# Fitting a helical minibinder to magnesium chelatase subunit ChlI

The site on magnesium chelatase subunit ChlI from Bacillaceae posed a problem of mixed chemistry. Hydrophobic side chains lay among charged residues and proline-rich loops, so a binder had to cover greasy surface while accommodating polar groups that would otherwise bond with water.

Target sequence: MSAKVTCIGLKGLDGYRVQVEAEVTEGVESMVVVGLPDASVKESKERVSAAVRNLGFSLVDQKVVNLSPGEQKKNGPLFDPAIALGVLKSGGFLKGEIPENTAYIGAVSLDGSVIPVEGMTAAVLAAGRLGIERLFLPFDPDVPDISVRGLELVYISHI

Starting minibinder, 63 residues in four helices: GYKEILRKGREFAKENPDASSQEINAYMVEAARNDPDLPEEEAARRFGGGLSLIEWLNRYLNQ

Every verdict on binding came from a computed assessment of a predicted structure, and nothing was measured. Each trial made one or two replacements in the template, meaning the best design up to that point.

## The target's strands and hydrophobic patch

Trial 1 made R45E and F47T in binder helix 3, and predicted affinity was lower. R45 had formed a salt bridge with target E152, although it also lay near target R134. Glutamate put a negative charge beside E152, while threonine kept little of F47's contact with target Y155. Either change could have been responsible.

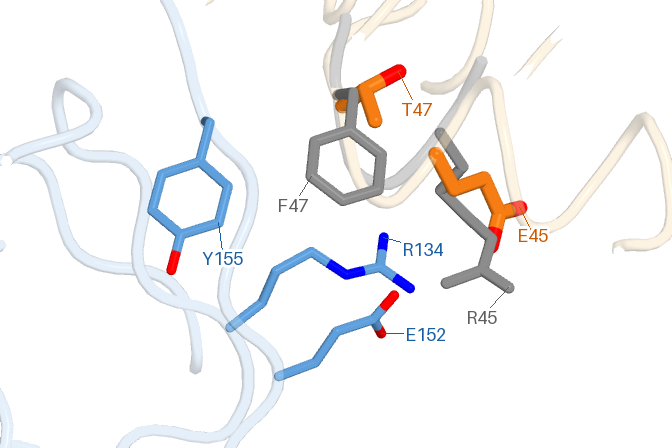
R45E and F47T beside target R134, E152 and Y155, with old side chains gray, new ones orange and target residues blue. These views use one predicted model apiece and draw its polar contacts as dashes; the description keeps to bonds found in a majority of the models.

Trial 2 placed I54F in helix 4, and computed binding was about the same. Isoleucine had rested against target F57, L88 and I159. The larger ring also reached target F93 and L94, and the contact with I159 became a backbone hydrogen bond. The wider reach brought no clear benefit, so I54 stayed.

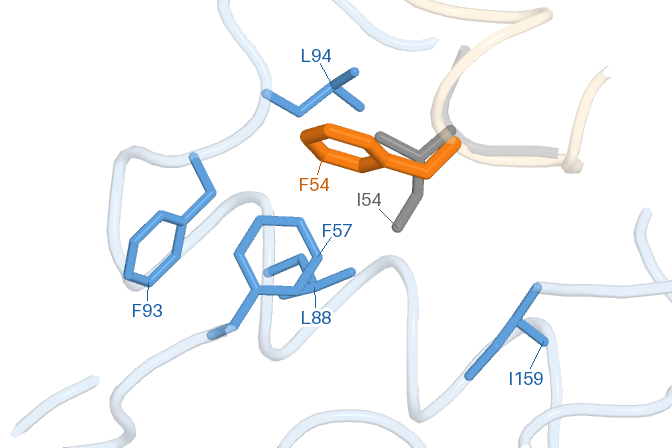
I54F among target F57, L88, F93, L94 and I159.

## The faces of helices 1 and 2

Trial 3 combined L6D in helix 1 with Q22E in helix 2, and predicted affinity was higher. Q22 had hydrogen-bonded to the backbone of target V114 and S157, whereas glutamate bonded to target S113 and H158 and lay against S157. Aspartate gave up L6's contacts with target F139 and Y155 and sat near the like charge of target D145. Q22E therefore seemed the likelier source of the gain, but neither replacement was tested alone. Both entered the template.

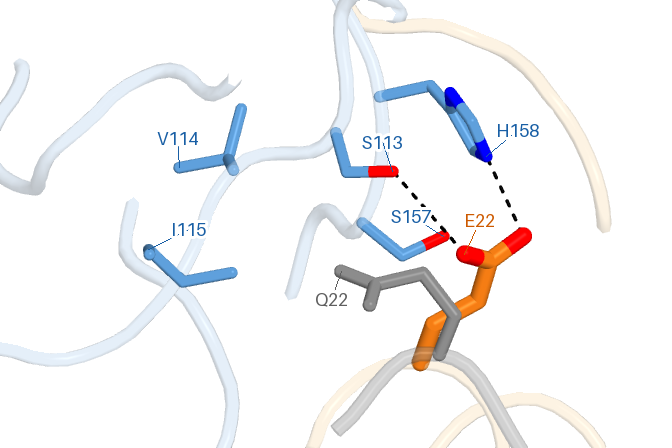
Q22E with target S113, V114, S157 and H158.

## The contacts of helices 3 and 4

With F47L in helix 3 and N58V in helix 4, trial 4 was much less likely to bind, by the model. Leucine only grazed target Y155, where the aromatic ring had rested. Valine, lacking an amide, could not keep N58's hydrogen bond to the backbone of target K95. The two losses could not be weighed separately.

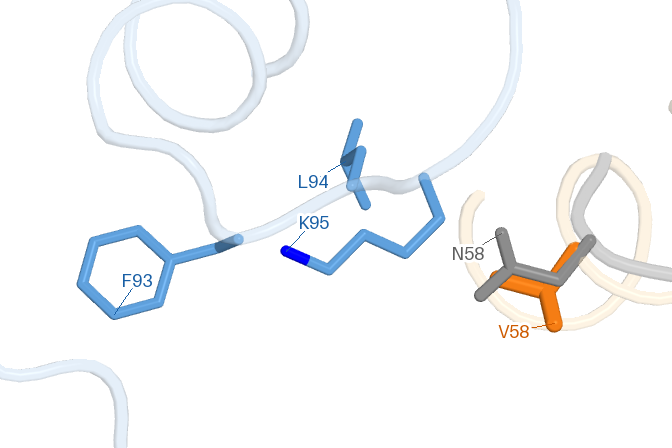
N58V beside target F93, L94 and K95.

Trial 5 paired R45Y in helix 3 with L53V in helix 4, and computed binding went down sharply. Tyrosine exchanged the charge repulsion with target R134 for hydrogen bonds to R134 and target E152. The shorter valine touched target L85 but lost target F136 and a backbone bond to target I159. A poorer fit of helix 4 may have outweighed the new polar contacts.

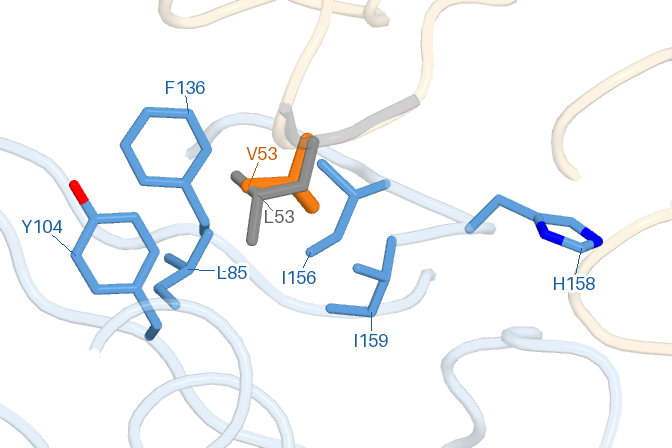
L53V among target L85, Y104, F136, I156 and I159.

Trial 6 made R46E in helix 3, and predicted affinity was far lower. Arginine had lain along target L153 and Y155, its backbone bonded to that of Y155. Glutamate lost these contacts and sat near target E152, suggesting that repulsion between side chains had disturbed even the backbone pairing.

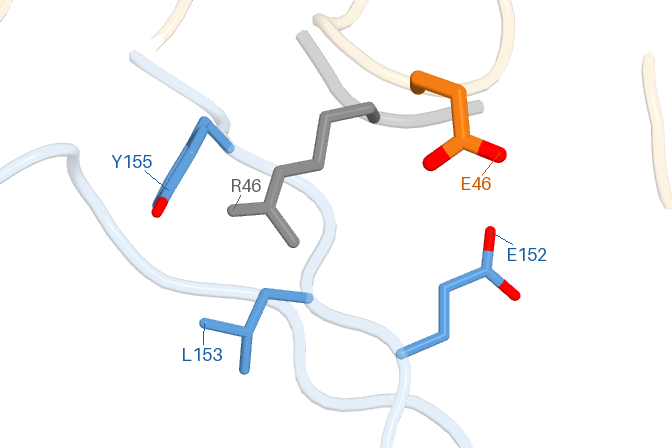
R46E beside target E152, L153 and Y155.

## The target's proline-bearing loops and chain end

In trial 7, S21V in helix 2 sent computed binding steeply down. Serine had touched target P116 and hydrogen-bonded to the backbone of target F139. Valine kept P116 and added target I115, but it had no hydroxyl. The extra hydrophobic contact apparently could not repay the lost bond.

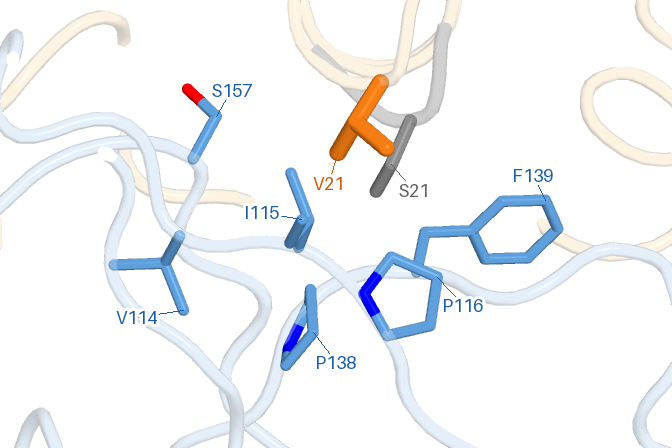
S21V with target I115, P116 and F139.

Trial 8 put R10H in helix 1, leaving the design much less likely to bind, by the model. Arginine had contacted target F139 and D145 and donated hydrogen bonds to the backbone of target P141 and V143. Histidine lay against F139, P141 and D145 but made neither bond, probably because it was too short.

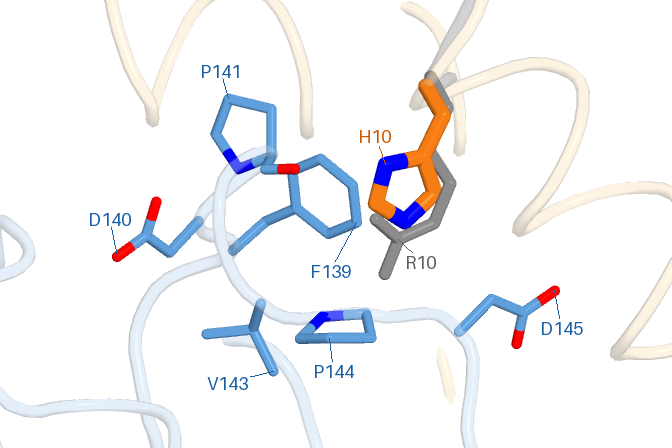
R10H at the target loop running from F139 to D145.

Trial 9 tested L53F in helix 4, and predicted affinity was much lower. Phenylalanine kept leucine's contacts with target Y104, F136, I156 and I159, preserved the backbone bonds to target H158 and I159, and added target L85. These contacts did not explain the drop, although changes as distant as binder R10 and S21 hinted that the binder had shifted.

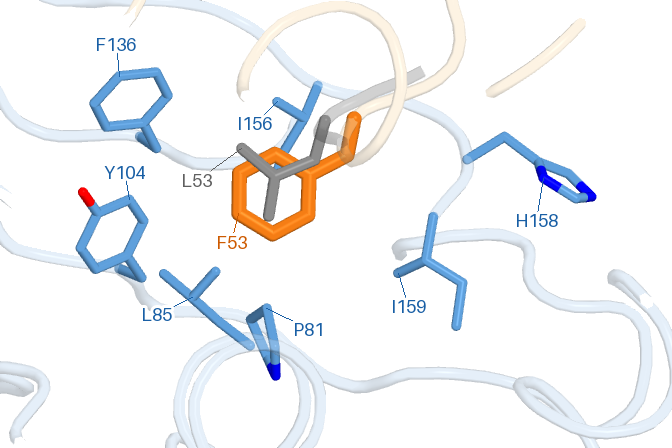
L53F among target L85, Y104, F136, I156 and I159.

Computed binding went down in trial 10, which joined R10F in helix 1 to N25I in helix 2. Phenylalanine covered target F139, P141 and D145 but had no donor to replace arginine's hydrogen bonds. Isoleucine settled against target F139, Y155, I156 and S157, a surface that N25 had at most brushed. The missing bonds may have cost more than the packing returned, but the pairing left this uncertain.

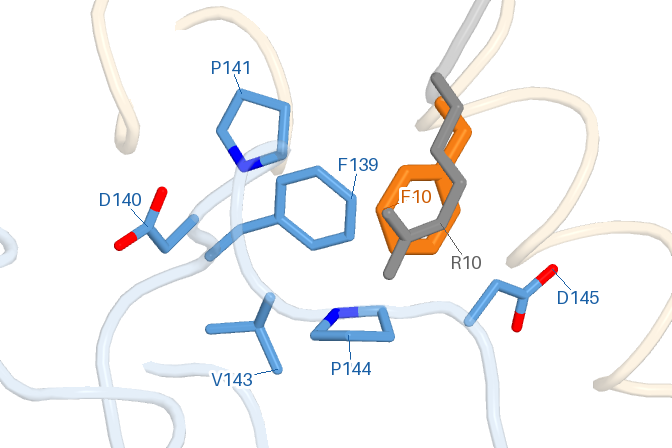
R10F with target F139, P141, V143 and D145.

Trial 11 made S52Q in the binder loop before helix 4, and predicted affinity was far lower. Serine had hydrogen-bonded to the backbone of target I159, while glutamine only skimmed that residue and target H158. Although also polar, glutamine was probably too long to make the same bond.

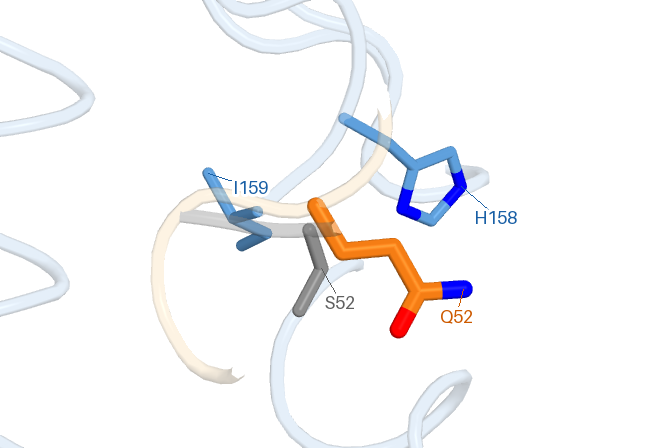
S52Q beside target H158 and I159.

Trial 12 put R10Y in helix 1, and the design was more likely to bind, by the model. Like histidine and phenylalanine, tyrosine lay against target F139, P141 and D145. Unlike them, it preserved arginine's hydrogen bond to the backbone of target V143, though the bond to P141 was lost. A ring tipped with a hydroxyl plausibly served both the hydrophobic and the polar parts of this loop. Binder M28 also gained contact with target Y155. R10Y joined L6D and Q22E in the template.

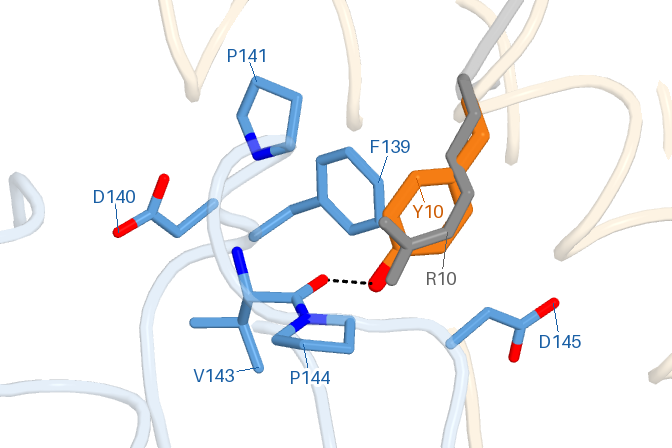
R10Y with target F139, P141, V143 and D145.

Trial 13 combined Y10R in helix 1 with R46A in helix 3, and computed binding went far down. Arginine again bonded to the backbone of target P141 and V143 but lacked the ring's contact with target F139. Alanine lost R46's hold on target L153 and Y155. Since Y10R merely undid the previous, more moderate gain, R46A probably added a cost of its own.

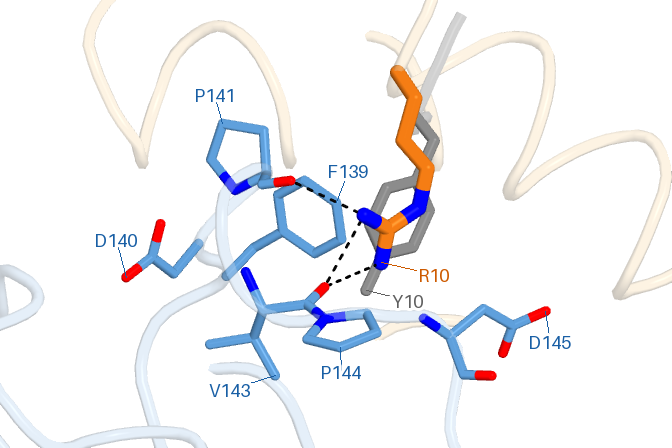
Y10R beside target F139, P141, V143, P144 and D145.

## The hydrophobic patch and outlying polar contacts

Trial 14 introduced M28F in helix 2 and L57W in helix 4, and predicted affinity was much lower. M28 had touched target F139 and Y155, while binder L57 had nestled among target L85, L94, Y104 and F136. The model could not place this variant reliably, so its contacts were unknown and crowding by the larger rings remained a guess.

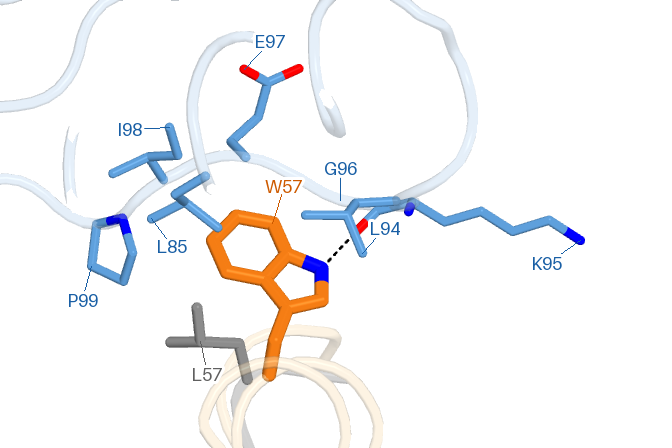
L57W with target L85 and the stretch from L94 to P99.

In trial 15, L57I in helix 4 made the design far less likely to bind, by the model. Isoleucine retained target Y104 but lost target L85, L94 and F136. It has the same atoms as leucine but branches nearer the backbone, so shape appeared to matter here beyond hydrophobicity.

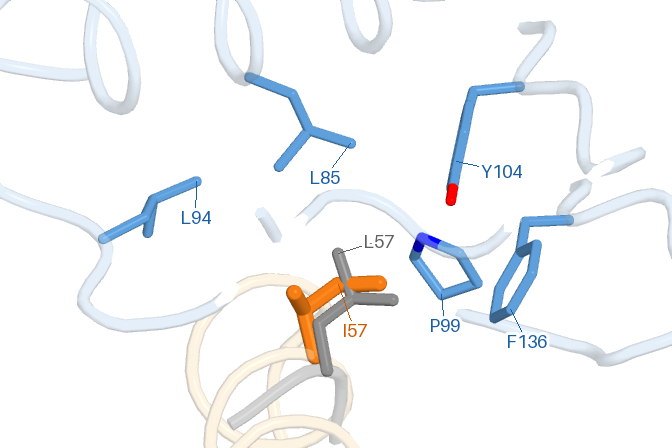
L57I among target L85, L94, Y104 and F136.

Trial 16 made K3S in helix 1 and N58V in helix 4, and computed binding went down markedly. K3 had hydrogen-bonded to target S147, and N58 to the backbone of target K95. Neither new residue kept a lasting contact. N58V had now featured in two large predicted losses, which cast suspicion on it without isolating its effect.

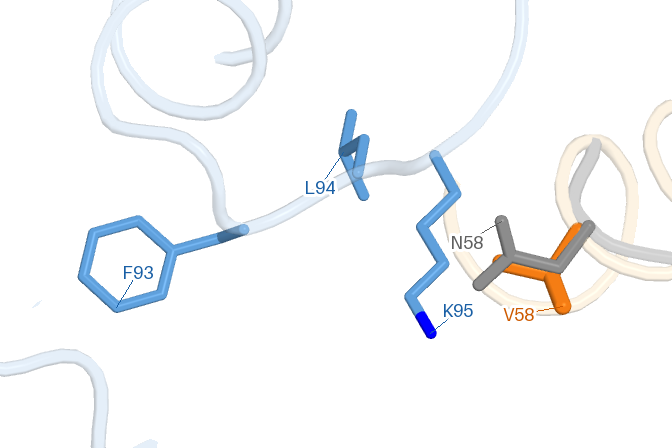
N58V near target F93, L94 and K95.

Trial 17 placed N25D in helix 2, and predicted affinity was far lower. Aspartate kept asparagine's contact with target S157 and added a hydrogen bond to it, so the contacts did not account for the result. One possible cost was partly burying a negative charge a helical turn from binder E22.

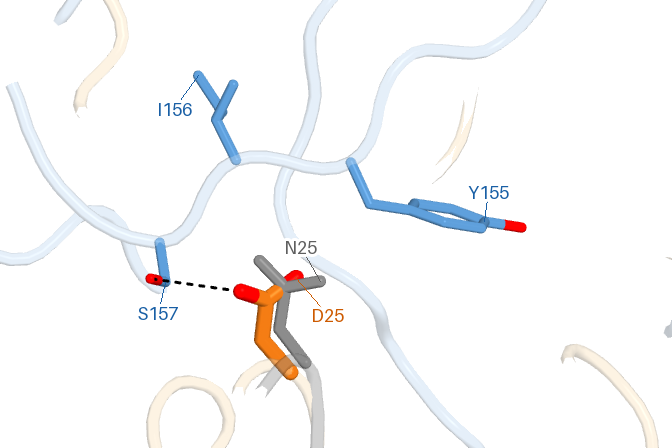
N25D beside target Y155, I156 and S157.

## The whole interface

The best design came from trial 12 and carried L6D, R10Y and Q22E. Its predicted affinity was far higher than that of the starting design, and its interface was modelled with confidence.

Final sequence: GYKEIDRKGYEFAKENPDASSEEINAYMVEAARNDPDLPEEEAARRFGGGLSLIEWLNRYLNQ

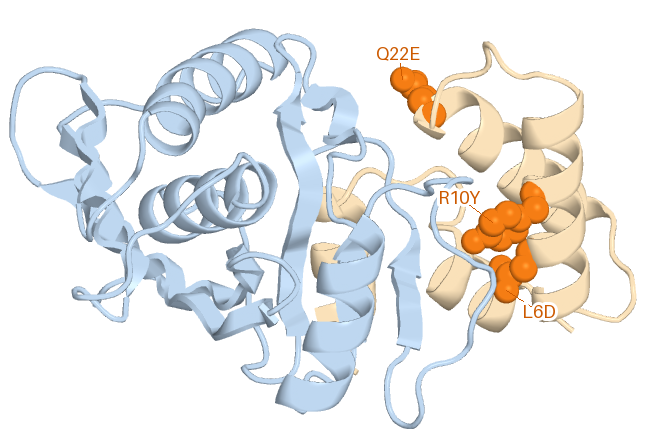
The final complex, with the target pale blue, the binder pale orange and the side chains from L6D, R10Y and Q22E as orange spheres.

The predictions favored leucine at binder positions 53 and 57, against the hydrophobic patch around target Y104 and F136, while position 54 accepted either isoleucine or phenylalanine. They also favored binder residues that bonded to the target's backbone: tyrosine at 10 with its ring and hydroxyl, small serines at 21 and 52, and arginine at 46, whose own backbone paired with target Y155. Neutral asparagine was preferred to aspartate at 25. Support for glutamate at 22, phenylalanine at 47 and asparagine at 58 came only from paired replacements.

The changes to avoid, by the model, were acidic side chains near target E152 or at binder position 25, altered bulk or branching at the two leucines, and trading away a position's hydrogen bonding to the target's backbone for hydrophobic contact alone.